# Designing a nanobody against ribosomal protein L14

The target is eukaryotic ribosomal protein L14, a component of the large ribosomal subunit. The site spans several strands and neighbouring loops, mixing hydrophobic side chains with lysines and arginines.

Target sequence: MIFVRSFFEVADNTGATGAKCIKVVRKRTQSNFCVGDFLIVAIQTAKPRKKVKKGEVRQAVLIRQKKKIVRPDGFILCFSNNSIVLINKQKNPLGTRIKGPVAQELRKNKYMKVISMAQAVI

Starting nanobody (118 residues): QVQLVESGGGLVRPGGSLRLSCAASGSISSIDILGWYRQAPGKQRELVARIYRDGRIEYADSVKGRFTISRDNAKNAVYLQMNSLKPEDTAVYYCNAIIAREGLDEYWGQGTQVTVSS

Co-folded model of the target and the binder:
């Protein structure tokens, strides 16, 4: 199973705007994804004259999810969209900026350079 | 490791046809995506067609209806049938293989020249 049909908004400034998930790089099921998951995606939409183009296959990390995040203090967080940022093989961001906030649950997955690009961590 | 060798390129007149072949060696059974890209002089490389392990196919808008991608799992090969060729199709065509295991491993062939001219 190499194909997950979920669509993601791309929240960085690489030029990619939308992507479809090919695979969630985890050892168990491919149907559940959460903030911090490492993804392989196919770029579906992109801006012209930017470094990332429609049709490319890239690595990504999920930074926001629609599915509820229940925190130990009882707060519940959910976002309006599932959003990703693109990363290289060293798991460093390809872009320099992230639009919107990043869920703090991302810290558990050691994507500290991605977190440092965010304007807000919630 | 996957090694990719393209063949079938050449010179053809507008309206003509060519069939590109890409033979893969190594661990072909683990390849998740096979595809063709092209790069014209002075332009960036662009997707032409790809085929997923589950059989799903994607084409660039510029080639839909004219090009057909297919694969032969027994021969570990992928093909691109190019019909109704135009001068705009002139480019070096590259075979591409992607393995999506613990990360993204991407392999490229050396390319084959396709020239469409009078």
């Amino acid at each position: 199973m190499i194909f997950v049909r979920s669509f993601f908004e791309v929240a960085d400034n690489t030029g990619a705007t939308g992507a479809k998930c090919i695979k969630v790089v985890r050892k168990r099921t491919q149907s559940n994804f959460c903030v911090g998951d490492f993804l392989i995606v196919a770029i579906q939409t992109a801006k012209p004259r930017k470094k990332v183009k429609k049709g490319e296959v890239r690595q990504a990390v999920l930074i926001r999810q629609k599915k509820k995040i229940v925190r130990p203090d009882g707060f519940i967080l959910c976002f309006s969209n599932n959003s990703i940022v693109l990363i290289n093989k060293q798991k460093n961001p390809l872009g320099t900026r992230i639009k919107g906030p990043v869920a703090q649950e991302l810290r558990k997955n050691k994507y500290m350079k991605v977190i440092s690009m965010a304007q807000a961590v919630i | 490791q996957v090694q990719l060798v393209e063949s079938g390129g050449g010179l053809v007149r507008p309206g003509g046809s060519l069939r590109l072949s890409c033979a893969a060696s190594g661990s072909i059974s683990s390849i998740d995506i096979l595809g063709w890209y092209r790069q014209a002089p002075g332009k960036q490389r662009e997707l032409v067609a790809r085929i997923y392990r589950d059989g799903r196919i994607e084409y660039a808008d510029s080639v839909k209806g004219r090009f057909t991608i297919s694969r032969d799992n027994a021969k570990n090969a992928v093909y691109l049938q190019m019909n109704s060729l135009k001068p705009e199709d002139t480019a070096v065509y590259y075979c591409n293989a992607i393995i999506a295991r613990e990360g993204l491993d991407e392999y490229w062939g050396q390319g084959t020249q396709v020239t469409v001219s009078s």

Numbering is sequential along each chain, with no antibody scheme. All structures and outcomes here are computed predictions, untested by experiment.

## Step 1: Arg50Gln, Arg53Ser, Asp54Tyr

Together, Arg50Gln, Arg53Ser and Asp54Tyr appear to impair predicted binding severely. In the binder's CDR2, Arg50 hydrogen-bonds to the backbone of target Gly55, while the other two make no steady contact. The variant cannot be placed reliably. Glutamine may be too short for that bond, but no change is isolated.

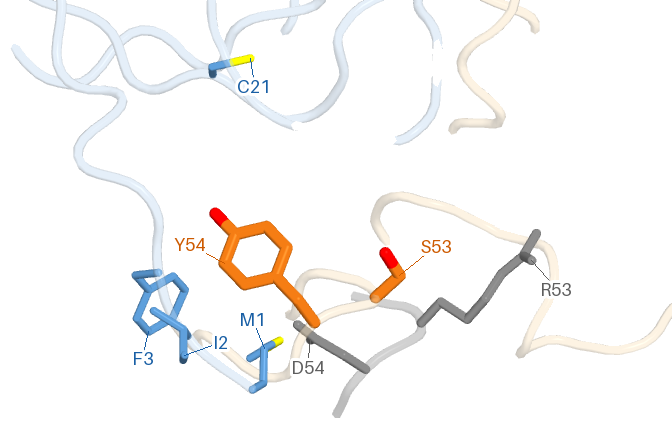
Asp54Tyr and Arg53Ser near target Met1, Ile2 and Phe3, with old side chains gray, new ones orange and target residues blue. Dashes in these pictures mark polar contacts in a single prediction; the description keeps to bonds found in a majority of the models.

## Step 2: Tyr52Ser

Following Tyr52Ser, the modelled complex shows impaired binding. The CDR2 tyrosine rests against target Ile22, whereas serine holds no contact. The ring probably covers hydrophobic surface that serine cannot reach.

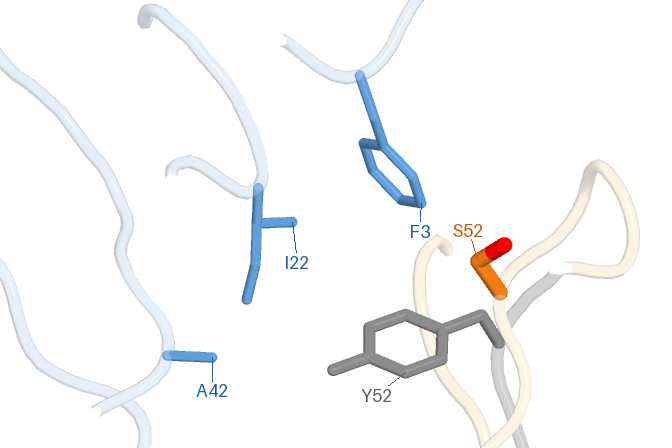
Tyr52Ser with target Phe3, Ile22 and Ala42.

## Step 3: Arg53Lys, Ala100Gly, Gly103Asn

The Arg53Lys, Ala100Gly, Gly103Asn variant shows greatly reduced predicted binding. In CDR3, Ala100 touches target Ile40 and forms a backbone hydrogen bond to target Lys23, while Gly103 skims target Phe38, Ile40 and Gln59. No dependable pose emerges. Glycine at 100 could cost both packing and rigidity, though the other changes may contribute.

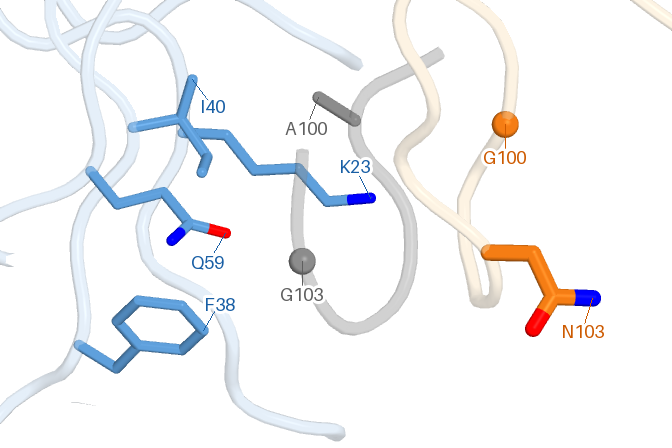
Ala100Gly and Gly103Asn laid onto the earlier pose, with target Lys23, Phe38, Ile40 and Gln59.

## Step 4: Asp54Ala, Arg101Lys, Gly103Tyr

Against the best design so far, the Asp54Ala, Arg101Lys, Gly103Tyr variant ranks far lower for predicted binding. None replaces a firm contact: binder Arg101, for instance, only brushes target Lys23 and Val25. Yet the placement becomes uncertain. Tyrosine might crowd the space around 103, but the contacts don't settle it.

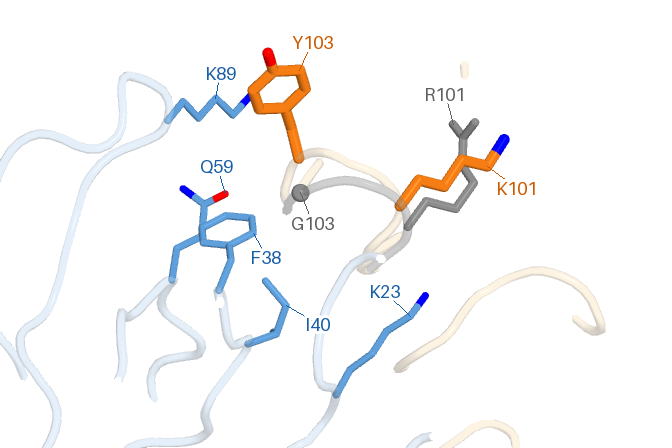
Gly103Tyr and Arg101Lys with target Lys23, Phe38, Ile40, Gln59 and Lys89.

## Step 5: Asp54Asn

Asp54Asn makes predicted binding weaker. Neither residue contacts the target steadily, so contacts offer no explanation. Since the shape hardly changes, the negative charge may be useful near this basic surface.

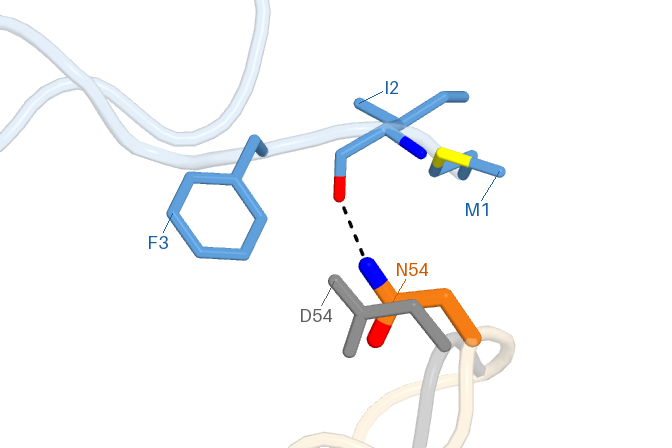
Asp54Asn with target Met1, Ile2 and Phe3.

## Step 6: Ile98Thr, Arg101Ile, Asp105Tyr

If we introduce Ile98Thr, Arg101Ile and Asp105Tyr, we see looser predicted binding. In CDR3, Ile98 leans on target Val57, and Arg101 and Asp105 lightly touch target Lys23 and Lys89 respectively. The variant has no trustworthy pose, leaving lost packing and altered charge as possible causes.

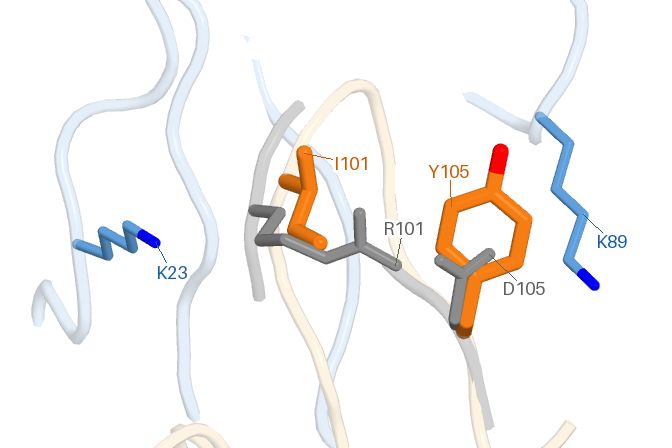
Arg101Ile and Asp105Tyr with target Lys23 and Lys89.

## Step 7: Ala100Leu

Ala100Leu appears to improve binding in the model. Leucine retains the backbone bond to target Lys23 and the contact with target Ile40, and now also lies against Lys23. A lysine's hydrocarbon stem is useful nonpolar surface, which leucine likely covers better than alanine. This change is carried forward.

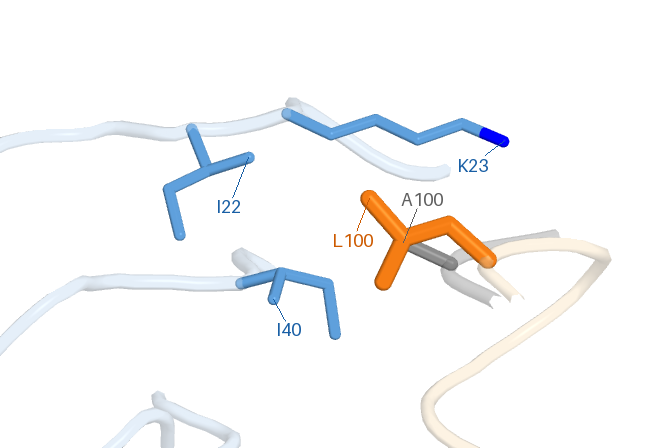
Ala100Leu with target Ile22, Lys23 and Ile40.

## Step 8: Arg50Ile

Following Arg50Ile, the complex shows sharply impaired predicted binding. The hydrogen bond to target Gly55 disappears and nothing replaces it. Isoleucine has neither arginine's reach nor its side-chain donors, which suggests that this bond is an important anchor.

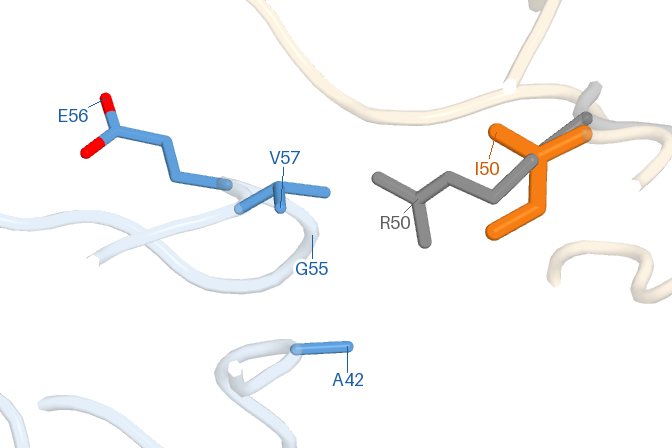
Arg50Ile with target Ala42, Gly55, Glu56 and Val57.

## Step 9: Arg56Lys, Leu100Gly, Leu104Ile

The Arg56Lys, Leu100Gly, Leu104Ile variant shows much reduced predicted binding. CDR2's Arg56 only grazes target Val4, but both leucines are well engaged. Leu104 nestles among target Ile40, Val57, Arg58 and Gln59, with a backbone hydrogen bond to Gln59. Removing one leucine side chain and reshaping the other may be why no reliable pose remains.

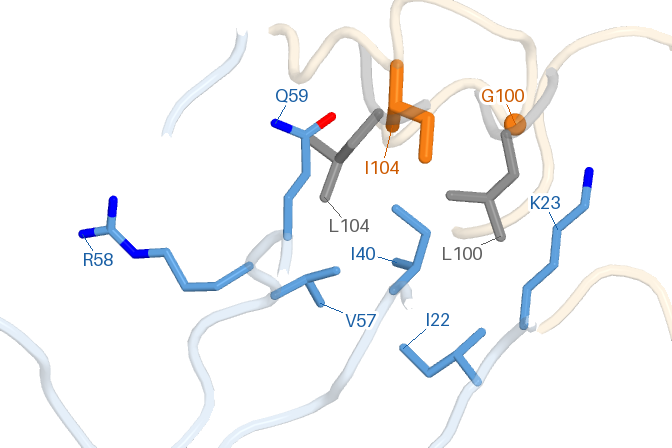
Leu104Ile and Leu100Gly laid onto the earlier pose, with target Lys23, Ile40, Val57, Arg58 and Gln59.

## Step 10: Ile98Asn, Leu100Ile, Gly103Ala

Compared with the best design so far, the Ile98Asn, Leu100Ile, Gly103Ala variant ranks higher for predicted binding. Asn98 still meets target Val57. Ile100 stays against target Lys23 and Ile40 but loses the backbone bond, and Ala103 makes only light contacts. Binder Ile33 in CDR1 now reaches Val57 too, so the loops may settle more favorably. No single change can be credited, and all three are kept.

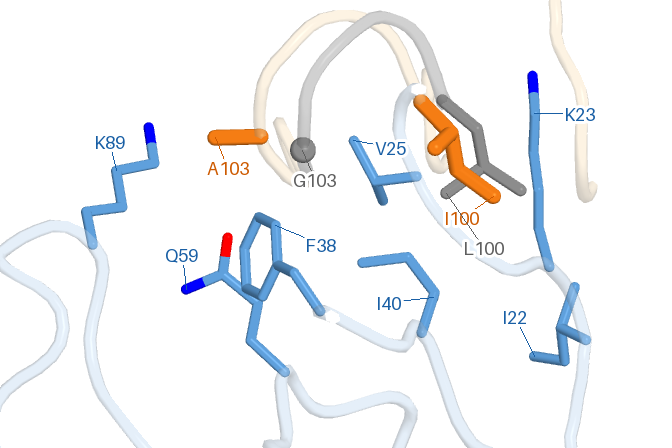
Leu100Ile and Gly103Ala with target Lys23, Phe38, Ile40, Gln59 and Lys89.

## Step 11: Arg50Lys, Leu104Gly, Asp105Asn

Arg50Lys, Leu104Gly and Asp105Asn together make predicted binding far weaker. They alter the donor to target Gly55, remove the leucine's packing and neutralize Asp105, which by now forms a salt bridge with target Lys89. Any of these could explain why the binder has no convincing placement.

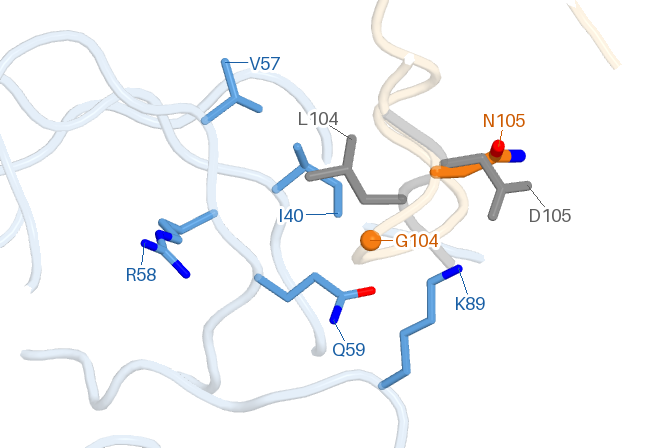
Leu104Gly and Asp105Asn laid onto the earlier pose, with target Ile40, Val57, Gln59 and Lys89.

## Step 12: Ile100Trp

With Ile100Trp, we see looser predicted binding. Tryptophan keeps the contacts with target Lys23 and Ile40 and adds target Ile22. Touching more is not enough here, perhaps because the rigid ring fits less comfortably than an aliphatic chain.

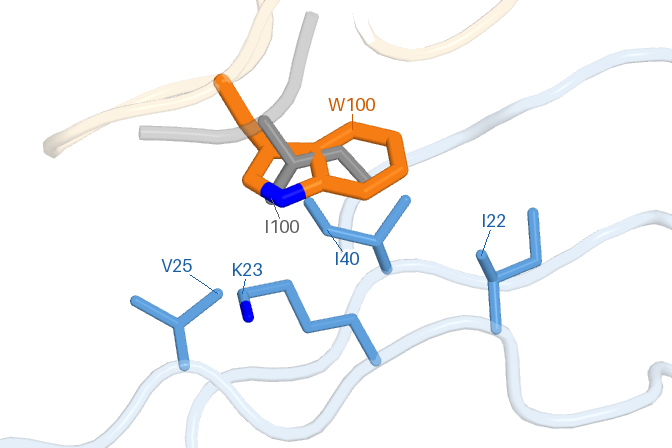
Ile100Trp with target Ile22, Lys23, Val25 and Ile40.

## Step 13: Ile33Thr, Tyr52His, Ile100Leu

Ile33Thr, Tyr52His and Ile100Leu appear to impair modelled binding heavily. Binder Ile33 and Tyr52 both cover target Ile22, and Ile33 also meets target Val57. The variant's pose is unresolved. Leucine has already worked at 100, so the more polar residues at 33 and 52 are likelier causes.

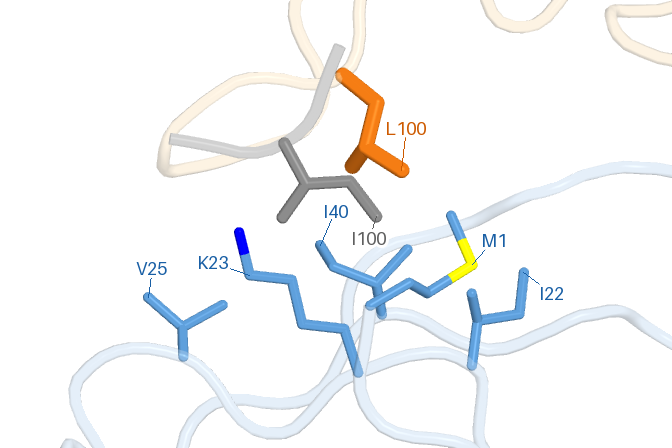
Ile100Leu with target Ile22, Lys23, Val25 and Ile40.

## Step 14: Glu58Asp, Ile100Val, Ala103Arg

Following Glu58Asp, Ile100Val and Ala103Arg, the complex shows impaired predicted binding. Asp58 in CDR2 preserves a salt bridge to target Lys20, and Val100 keeps isoleucine's partners. Arg103 only skims target Phe38 and Gln59. Elsewhere, binder Asn98 loses target Val57 and binder Asp105 loses its bridge to target Lys89. A bulky positive residue near that lysine may displace CDR3.

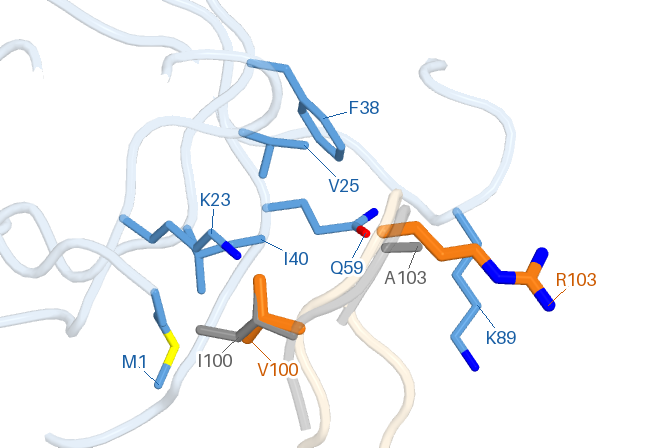
Ile100Val and Ala103Arg with target Lys23, Phe38, Ile40, Gln59 and Lys89.

## Step 15: Arg56Tyr, Ala103Gly, Glu106Gln

The Arg56Tyr, Ala103Gly, Glu106Gln variant shows improved predicted binding. Arg56 and Glu106 have no steady partners beforehand. Now Tyr56 lies against target Arg5, and Gln106 in CDR3 hydrogen-bonds to the backbone of target Val57. Tyrosine can sit beside arginine without charge repulsion, and glutamine offers a donor that glutamate lacks. Gly103 remains a light contact, while binder Tyr52 gains target Phe3 and binder Ile100 loses target Lys23. The three changes share the credit and are carried forward.

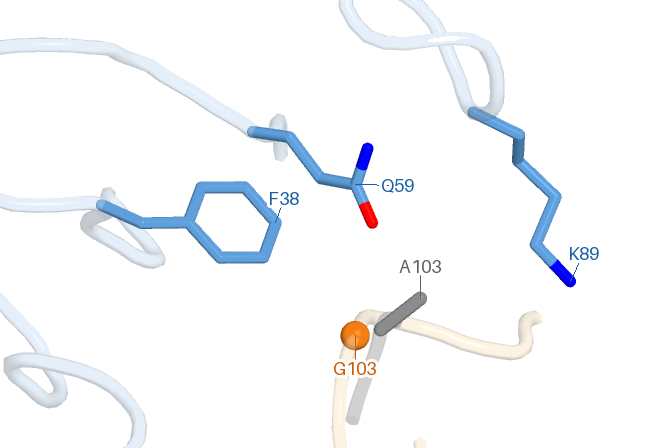
Ala103Gly with target Phe38, Gln59 and Lys89.

## Step 16: Leu104Phe

Against the best design so far, Leu104Phe ranks lower for predicted binding. Phenylalanine still touches target Ile40, Val57 and Gln59, but loses Arg58 and the backbone bond to Gln59. Binder Gln106 also loses its bond to Val57. The larger ring probably pushes CDR3 away from this strand.

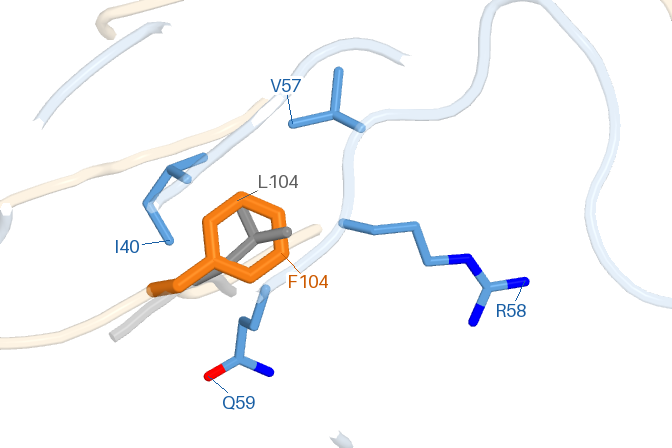
Leu104Phe with target Ile40, Val57, Arg58 and Gln59.

## The final design

The best design comes from step 15 and differs from the start by Arg56Tyr, Ile98Asn, Ala100Ile and Glu106Gln. Its predicted binding is far better, and its interface is modelled with confidence.

Final sequence: QVQLVESGGGLVRPGGSLRLSCAASGSISSIDILGWYRQAPGKQRELVARIYRDGYIEYADSVKGRFTISRDNAKNAVYLQMNSLKPEDTAVYYCNANIIREGLDQYWGQGTQVTVSS

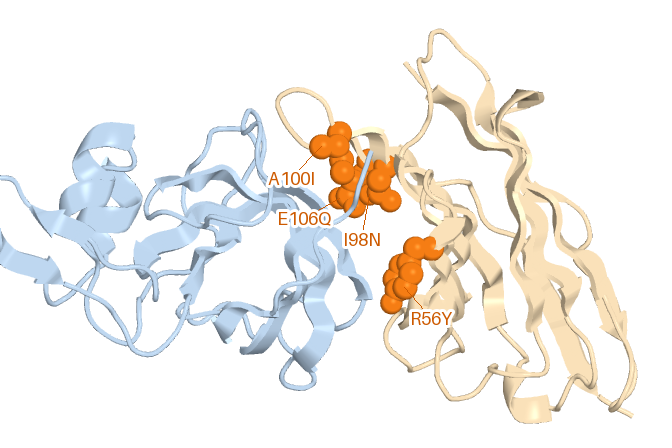
The final complex, with the target pale blue, the binder pale orange and side chains that differ from the start as orange spheres.

## What this target wants

The predictions favor nonpolar cover over target Ile22, Ile40 and Val57. On the binder, that means Ile33, an aromatic Tyr52, leucine or isoleucine at 100, and leucine at 104. Position 98 can meet Val57 with asparagine.

They also favor hydrogen bonds to the target's backbone, above all from binder Arg50 to Gly55, along with Leu104 to Gln59 and Gln106 to Val57. In the final model, binder Asp54, Glu102 and Asp105 pair with target Arg5, Arg26 and Lys89 respectively, and binder Tyr56 flanks Arg5. Framework residues Tyr37 and Leu47 add contacts to target Gly55, and Gln44 to target Lys53.

The single changes argue against large rings at binder positions 100 and 104, shrinking Tyr52, neutralizing Asp54 and putting a hydrophobic residue at 50. Glycine at 100 or 104 and anything larger than alanine at 103 also look unfavorable, though that evidence comes only from combined changes.